Side-chain changes in a minibinder against a DUF2290 protein

A phenylalanine, one residue from the end of the target chain, offers its aromatic ring to an approaching binder. The target is a DUF2290 domain-containing protein from Gammaproteobacteria, and the binder is a helical miniprotein of 82 residues. All structures and outcomes here are computed predictions, and none is a laboratory measurement.

Target sequence: MVSQSFNQNIRETISLAEKFGLLFQAGSCVSLVTPPEVKFMSRRAVSYREVYDTIVSFQSFNLMLEDRSFFQFTEVEANSDVRLVYYPNPYQFVEYLSERREILKLLESEEITDIEYEQFTSEADFTSDIPVIRYDLSLNQHCKLYHPAAHFHIGFHAENRWPVDRVLTPKAFFLKTLYSYYQRKWKTQEQNTIDEIENVFDMLYREEIRKNCPLISEMSPKHFDRIEHERLHFR

Starting binder: SEEERRRAWRLAIRAAVALVDEGDYRRAFRIIDRALENGMTMFELRRELRRAGMTSEERQSLISRFMAYRLLKLDYGPEDDR

Predicted structure:
């Protein structure tokens, strides 16, 4: 059951993207329901590009950024069944054009071979180089050894589960994505004081985490095993 | 200069790959992270990983692990996590 706070959080996330000049197009301002046509095509897809194109053709997203990447936010049940996804633009609208020019310059200066040039341009065309980020919360599917209640999947069709100890909101997930993929934009929000450096996005993120992203161990202790805590840090 | 930056990226990524081969992902990811903060693009990262001998599958796996590192770094940081 979708909460009104989830939908309000989506609206706030869209407004945040707009305020900071990142929004190309707003989509659904409520929890996203995936069209059956999109589900069908996604299951048949051979490549990430096919999935991306299908989703865009049905406008099945909550917001799209200026680089034509987009987000999907779905809550099936509050604090129990949540899916948050970031889909990078496989064509990398701005960086793709820049990358192709750079590849050509390298070939012209003989810094790469014809074979390397062909490989680089082929990989750019299929663009699995910036991974999809998916957050899943599913208390019903929790298994302490193999299925953390909350986790990230990173990469198209990735099976690895990176455990997370919190219920994330659309806004928290959005800000995490900015940190991970939009470092230049993140840095533009630094503010220097006499004694410290602060970042507006970081302050917004920490406030959102504190207010709206409960620890699973506190919210539902049976769904967060101690062995999962040991897996939180990266190895 | 631009050439000096590109040479710096090449050296940095070669060092990171050597650390990956030794299993020291934390040091490798700190090198990559610093390079990205200083202007290296994801394309440049992919190029240098390929030049260092990584297969497509190895590069995809490493980049996925690196993005996990960055997602967790925002919350915990190296010193907060153990």
């Amino acid at each position: 059951m979708v909460s009104q706070s989830f939908n309000q959080n989506i609206r706030e996330t869209i407004s945040l993207a707009e305020k900071f000049g990142l929004l190309f197009q707003a989509g659904s301002c409520v929890s996203l329901v995936t069209p059956p046509e999109v589900k069908f095509m996604s299951r048949r897809a051979v490549s990430y590009r096919e999935v991306y194109d299908t989703i865009v053709s049905f406008q099945s997203f909550n917001l799209m950024l200026e680089d034509r990447s987009f987000f999907q936010f779905t809550e099936v049940e509050a604090n129990s069944d949540v899916r948050l996804v970031y889909y990078p633009n496989p064509y990398q609208f701005v960086e793709y054009l820049s990358e192709r020019r750079e590849i050509l310059k390298l070939l012209e200066s003989e810094e790469i071979t014809d074979i390397e040039y062909e490989q680089f341009t082929s990989e750019a065309d299929f663009t699995s180089d910036i991974p999809v980020i998916r957050y899943d919360l599913s208390l019903n599917q929790h298994c302490k050894l193999y299925h953390p209640a909350a986790h990230f999947h990173i990469g198209f069709h990735a099976e690895n589960r990176w455990p997370v100890d919190r219920v994330l909101t659309p806004k928290a997930f959005f800000l995490k994505t900015l940190y991970s993929y939009y470092q230049r934009k993140w840095k533009t929000q630094e503010q220097n004081t006499i004694d410290e450096i602060e970042n507006v996005f970081d302050m917004l993120y920490r406030e959102e985490i504190r207010k709206n992203c409960p620890l699973i161990s506190e919210m539902s202790p049976k769904h967060f095993d101690r062995i999962e805590h040991e897996r939180l840090h990266f190895r | 200069s631009e050439e000096e930056r590109r040479r710096a990226w090449r050296l940095a990524i070669r060092a990171a790959v050597a650390l990956v081969d030794e299993g020291d992902y934390r040091r490798a990811f700190r090198i990559i992270d610093r390079a990205l903060e200083n202007g290296m693009t994801m394309f440049e990262l992919r190029r240098e990983l390929r030049r260092a001998g990584m297969t497509s599958e190895e590069r995809q796996s490493l980049i996925s692990r690196f993005m996990a590192y960055r997602l967790l770094k925002l919350d915990y940081g190296p010193e907060d996590d153990r």

That ring is the target's Phe234, and the starting binder meets it with Phe29, Ala68, Tyr69 and Leu72. Binder helix 4 supplies most of the interface, while helix 3 faces a region rich in glutamate. Each variant is made from, and compared with, the best design so far, called the parent. All mutations are in the binder, and every residue numbered above 82 belongs to the target.

Variant 1. Compared with the parent, the binder carrying Lys73→Tyr shows a loss of predicted affinity. Lys73, on helix 4, only grazes the target's Tyr179, and the mutation replaces its flexible, charged chain with a bulky ring. The variant cannot be placed reliably on the target, so there are no new contacts to explain the loss.

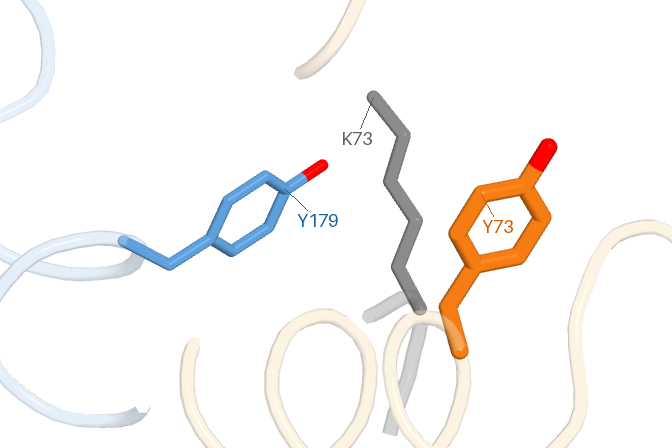
Lys73→Tyr beside target Tyr179, with the old side chain in gray, the new one in orange and the target in blue. The close-ups each come from a single predicted structure, whose polar contacts are dashed; the text follows the consensus of the predictions, so the two can differ.

Variant 2. With Asp75→Asn and Arg82→Glu, modelled engagement with the target fades. Asp75, on helix 4, forms a salt bridge with target Lys176 and a hydrogen bond with Tyr205, whereas the terminal Arg82 has no lasting partner. No dependable binding geometry emerges for the variant. Asparagine keeps aspartate's size but lacks its charge, a plausible cause, although the two mutations are not separated.

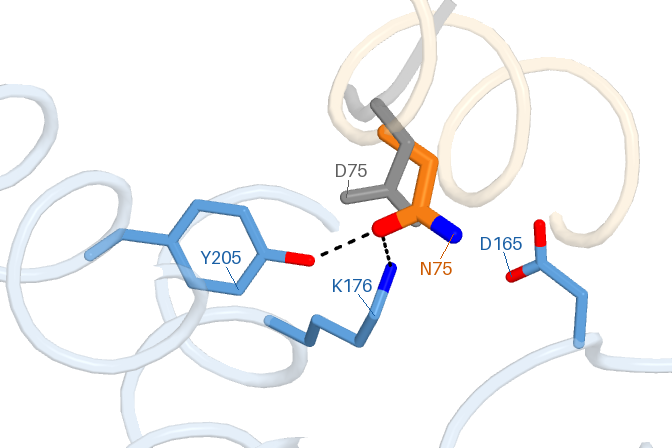
Asp75→Asn with target Asp165, Lys176 and Tyr205.

Variant 3. Swapping in Asp75→Glu is expected to leave a weaker binder. Glutamate keeps the charge but adds a methylene group, and again the binder's placement is uncertain. Charge alone therefore seems insufficient: reaching target Lys176 and Tyr205 together may require aspartate's shorter chain.

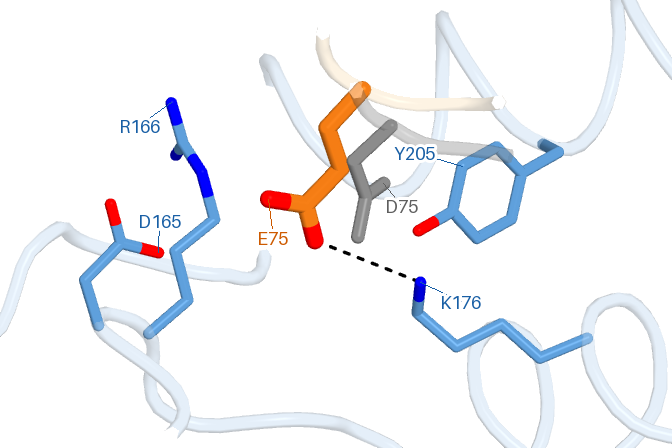
Asp75→Glu with target Asp165, Arg166, Lys176 and Tyr205.

Variant 4. Here Arg46→Asn and Met67→Ile together raise predicted binding greatly. On helix 3, position 46 gives up a salt bridge with target Glu99 and now just brushes Asp129 and Ile130. On helix 4, Ile67 keeps methionine's contacts with target Ile154, Ser180 and Tyr181 and adds Ile133. The binder also shifts, bringing Leu36 against target Gln183, Met42 against Tyr181 and the Gly39 backbone into a hydrogen bond with Arg184, while contacts with Ile103 and Gln119 disappear. A stiffer, branched side chain may fit this largely hydrophobic patch better, but neither mutation can be credited alone. Both pass into the new parent.

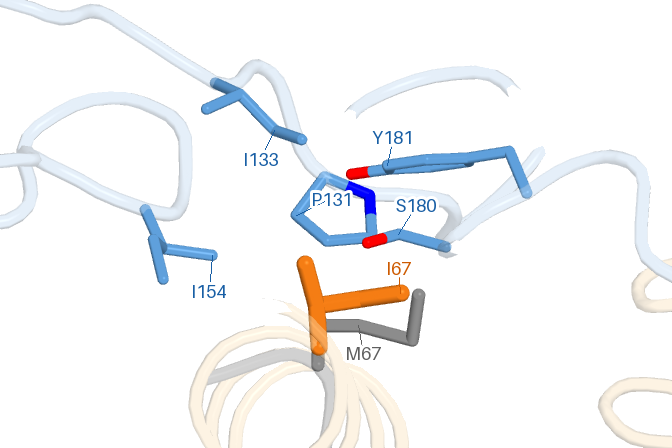
Met67→Ile among target Pro131, Ile133, Ile154, Ser180 and Tyr181.

Variant 5. The prediction is that Leu74→Pro with Glu79→Asp weakens binding severely. Leu74, on helix 4, nestles among target Lys176, Tyr179, Trp186 and Tyr205, and its backbone hydrogen-bonds to Arg206. Glu79, in the following loop, rests on target Phe234. Neither replacement holds a contact, and the binder moves. Proline lacks both leucine's reach and the amide hydrogen a helix uses, making it the likelier culprit of the pair.

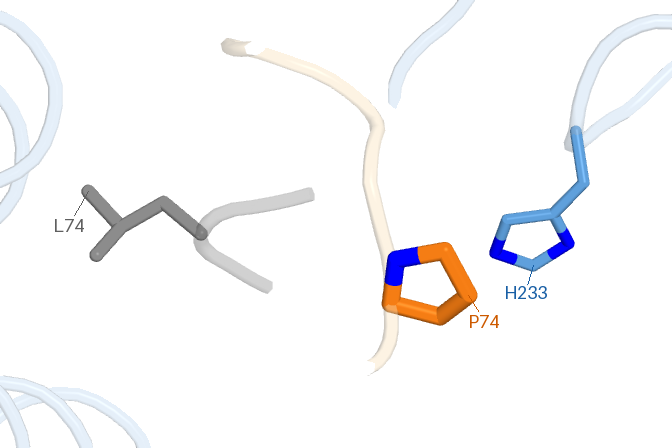
Leu74→Pro with target His233, the old binder laid onto the new pose.

Variant 6. The Asn46→Lys variant looks, in the model, like a far worse binder than the parent. Asparagine's light touch on target Asp129 and Ile130 becomes an equally light one on Thr127, and binder Leu72 loses its packing against Leu232 and Phe234. The local contacts do not explain so large a drop. Since variant 4 removes an arginine here, a long, positive side chain may simply suit this position poorly.

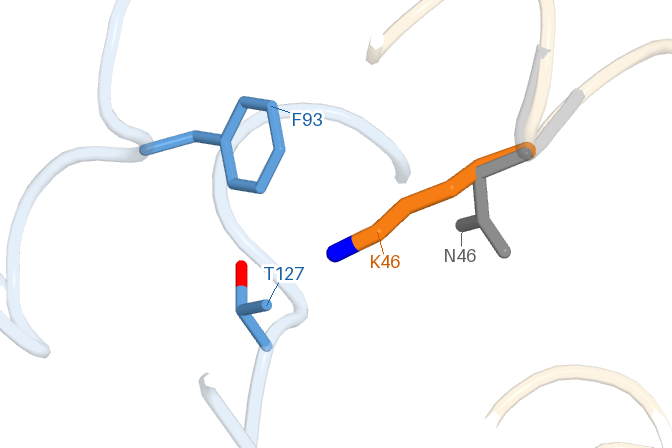
Asn46→Lys with target Phe93 and Thr127, the old binder laid onto the new pose.

Variant 7. Compared with the parent, the binder carrying Arg10→His shows essentially no change in computed affinity. Neither side chain at this helix 1 position holds on to the target, which probably explains the tolerance. Elsewhere, binder Asn46 gains a hydrogen bond to Asp129, while Glu44 loses a salt bridge with Arg184. The parent keeps Arg10.

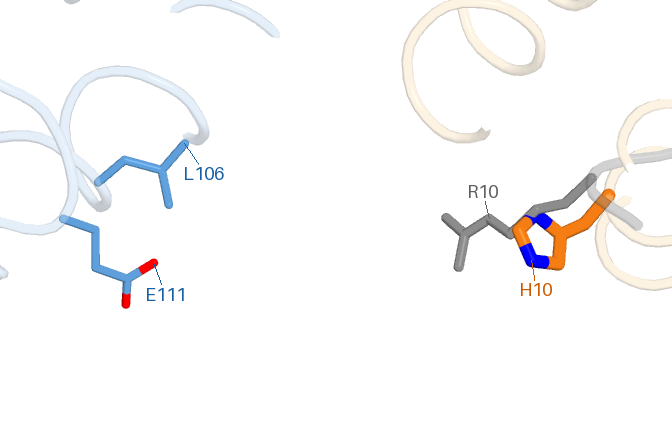
Arg10→His with target Leu106 and Glu111.

Variant 8. The Ala68→Lys variant's predicted engagement with the target intensifies sharply. From helix 4, alanine reaches only target Trp162, but lysine lies against Ile154, Trp162 and Phe234. It forms no salt bridge, so the benefit probably comes from its long hydrocarbon stem covering nonpolar surface. The binder resettles, with Phe43 meeting target Asn89 and Phe29 leaving Phe234. Lys68 is carried forward.

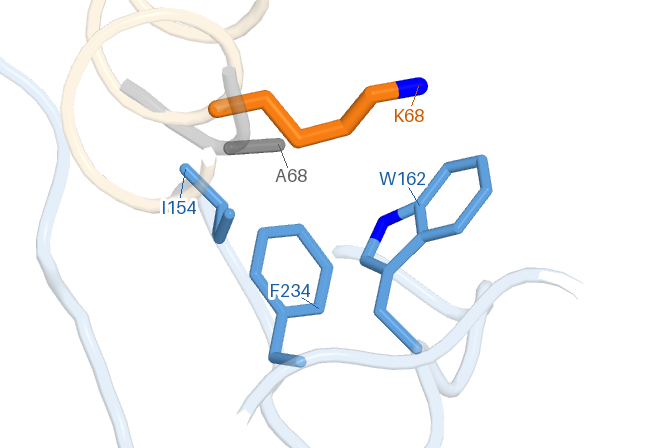
Ala68→Lys with target Ile154, Trp162 and Phe234.

Variant 9. Swapping in Arg59→Met and Leu72→Ile, both on helix 4, is predicted to leave a much weaker binder. In the parent, Arg59 forms a salt bridge with target Asp129, and Leu72 leans on Phe234. Methionine cannot make that ion pair, and isoleucine branches closer to the backbone than leucine. Either could matter, but the variant has no reliable modelled position to show which.

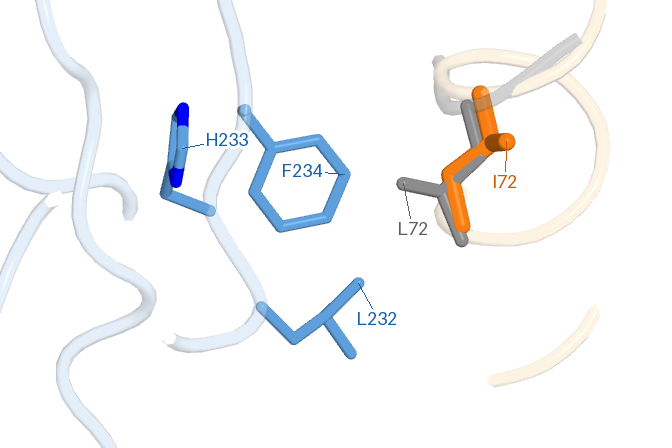
Leu72→Ile with target Leu232, His233 and Phe234, the variant laid onto the parent's pose.

Variant 10. Here Asn38→Asp keeps predicted binding about steady. This helix 2 position makes no persistent contact before or after, so the added charge apparently has little to act on. The mutation is not retained.

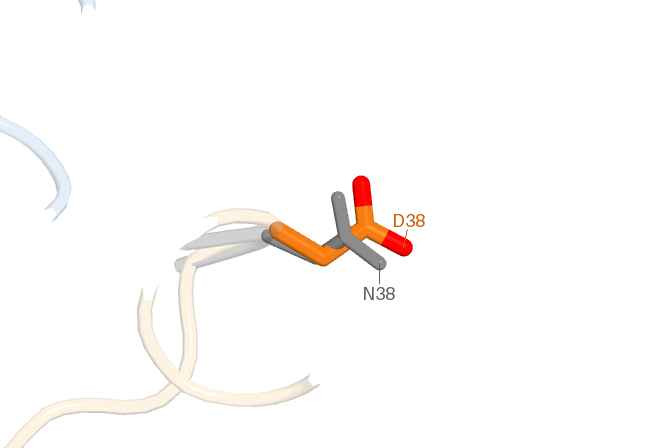
Asn38→Asp, with no target residue near enough to draw.

Variant 11. The expectation is that Asp33→Gln with Tyr76→His weakens binding. Asp33, on helix 2, merely skims target Gln183, but Tyr76, on helix 4, hydrogen-bonds to His233, including its backbone. Neither new residue keeps a partner, and binder Lys68 and Leu71 both lose touch with Phe234. Histidine may be too short to stand in for tyrosine, though its effect is not isolated.

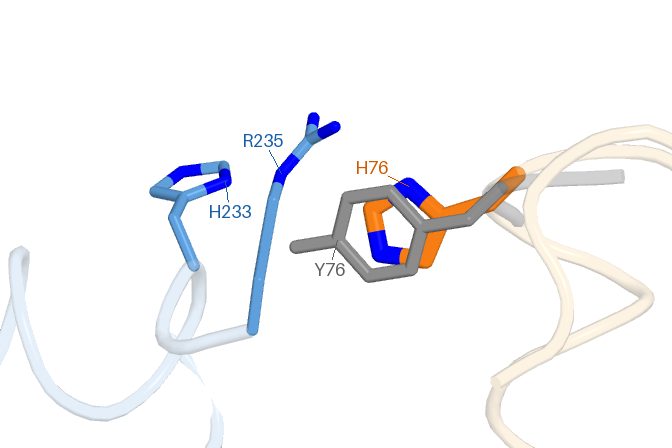
Tyr76→His with target His233 and Arg235.

Variant 12. The Leu71→Tyr variant is modelled as a far worse binder than the parent. Leu71, on helix 4, sits among target Ile133, Phe152, Lys176 and Phe234. Tyrosine trades Phe234 for Trp162 and Ser180, while nearby binder Asp75 loses its packing on Tyr205 and its salt bridge with Arg206. The larger, hydroxyl-bearing ring may fit only at its neighbor's expense, a reminder that new contacts need not help.

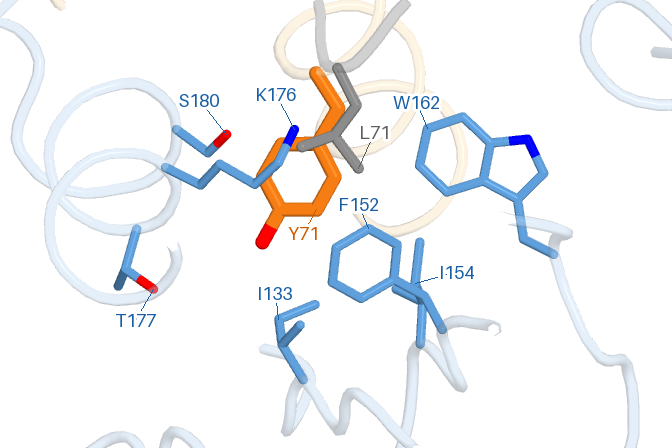
Leu71→Tyr among target Ile133, Phe152, Trp162, Lys176 and Ser180.

Variant 13. Compared with the parent, the binder carrying Leu74→Gly shows a large loss of predicted affinity. Leucine's packing against target Lys176, Tyr179, Trp186 and Tyr205 dwindles to a glancing contact with Tyr179, and binder Asp75 again loses its bridge to Arg206. Glycine leaves this aromatic surface uncovered and tends to loosen helices. Together with variant 5, this suggests that Leu74 is an anchor.

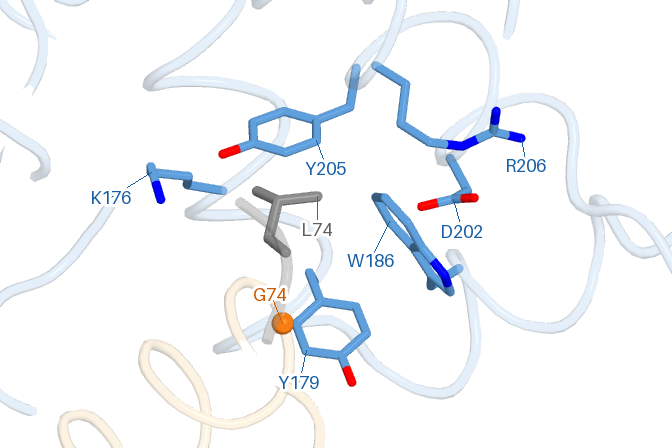
Leu74→Gly with target Lys176, Tyr179, Trp186, Tyr205 and Arg206.

Variant 14. With Lys68→Tyr and Lys73→Leu, computed engagement with the target fades sharply. Tyr68 still touches target Ile154 and Trp162 but misses Phe234, whereas Leu73 rests on Tyr179 just as lysine does. Binder Leu71 also leaves Phe234, and Asp75 parts from Arg206. A rigid ring at position 68 may follow the surface less well than a flexible chain, but position 73 could share the blame, given variant 1.

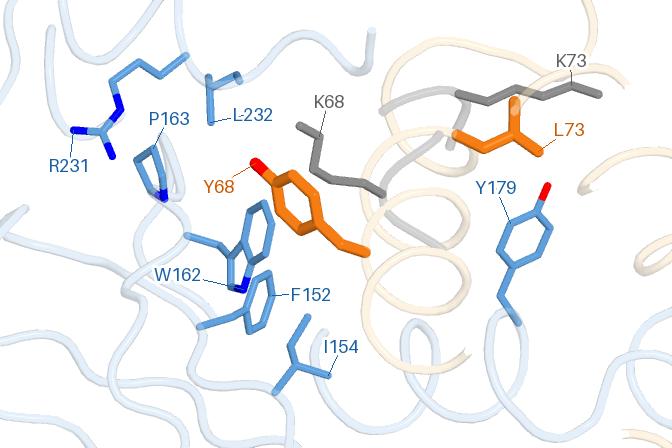
Lys68→Tyr and Lys73→Leu with target residues including Phe152, Ile154, Trp162 and Tyr179.

Variant 15. Swapping in Phe66→Tyr is expected to give a stronger binder. Phe66, on helix 4, scarcely reaches target Ser180 and Gln183, while tyrosine hydrogen-bonds to Gln183. Binder Leu36 also gains a backbone-to-backbone hydrogen bond with Arg184, and Phe43 meets Tyr91. The added hydroxyl seems to turn a near miss into a useful polar contact. Tyr66 joins the parent.

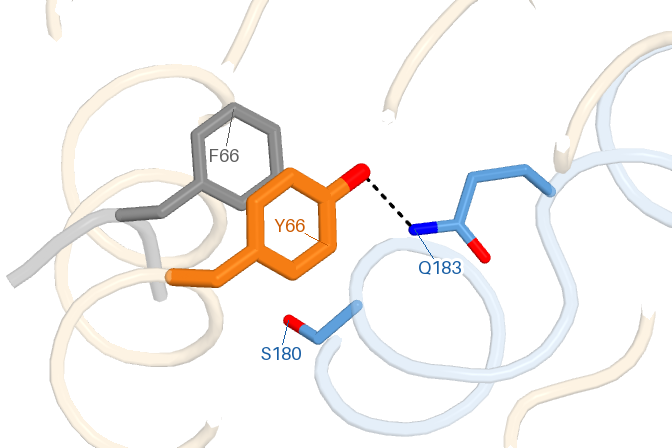
Phe66→Tyr with target Ser180 and Gln183.

Variant 16. Here Leu71→His lowers predicted binding. Histidine keeps leucine's contacts with target Phe152 and Lys176 and adds a hydrogen bond to Ser180, but loses Phe234. The Leu36 and Phe43 contacts gained in variant 15 also disappear. As with tyrosine, a polar ring seems a poor substitute for leucine in this mostly hydrophobic pocket.

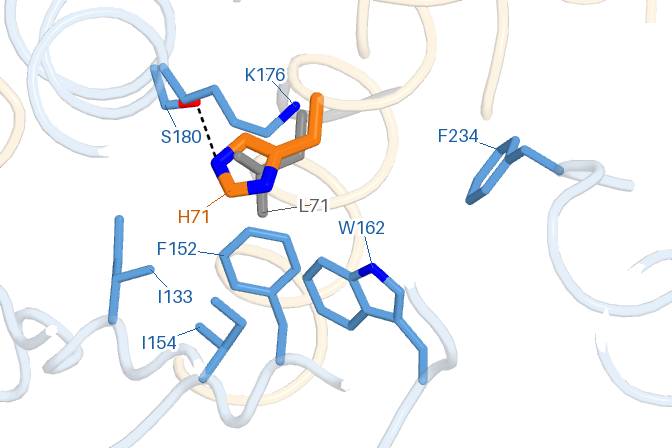
Leu71→His with target residues including Phe152, Lys176, Ser180 and Phe234.

The best design overall is variant 15, which carries Arg46→Asn, Phe66→Tyr, Met67→Ile and Ala68→Lys and is predicted to bind far better than the start.

Final binder: SEEERRRAWRLAIRAAVALVDEGDYRRAFRIIDRALENGMTMFELNRELRRAGMTSEERQSLISRYIKYRLLKLDYGPEDDR

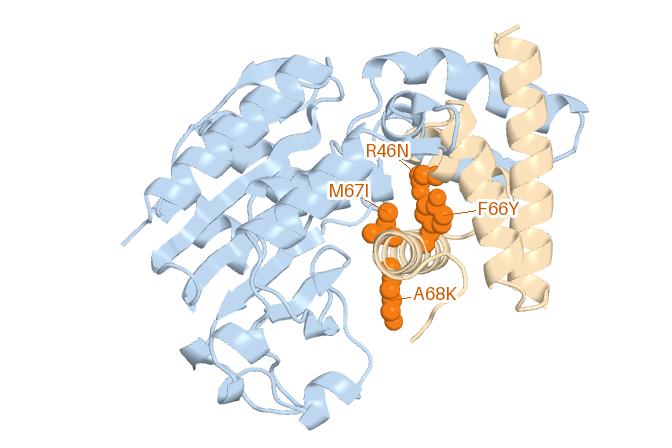
The final complex, with the target in pale blue, the binder in pale orange and the side chains that differ from the start as orange spheres.

For this target, the predictions favor an interface carried by binder helix 4, with aliphatic side chains laid against a largely aromatic surface. Leu71 meets target Phe152 and Phe234, Leu74 covers Tyr179, Trp186 and Tyr205, and the long, flexible Lys68 spans Ile154, Trp162 and Phe234. A branched Ile67 and a small, neutral Asn46 are favored as a pair. Around this core, the preferred polar groups have the reach to meet a specific partner: Asp75 for target Lys176 and Arg206, and Tyr66 for Gln183. Binder Arg59, Leu72 and Tyr76 also appear worth keeping, though that evidence comes only from paired mutations.

The predictions disfavor polar rings at binder position 71, glycine and probably proline at 74, lysine at 46, tyrosine at 73 and possibly at 68, and a longer or probably an uncharged side chain at 75. The substitutions tried at positions 10 and 38 offer no predicted gain.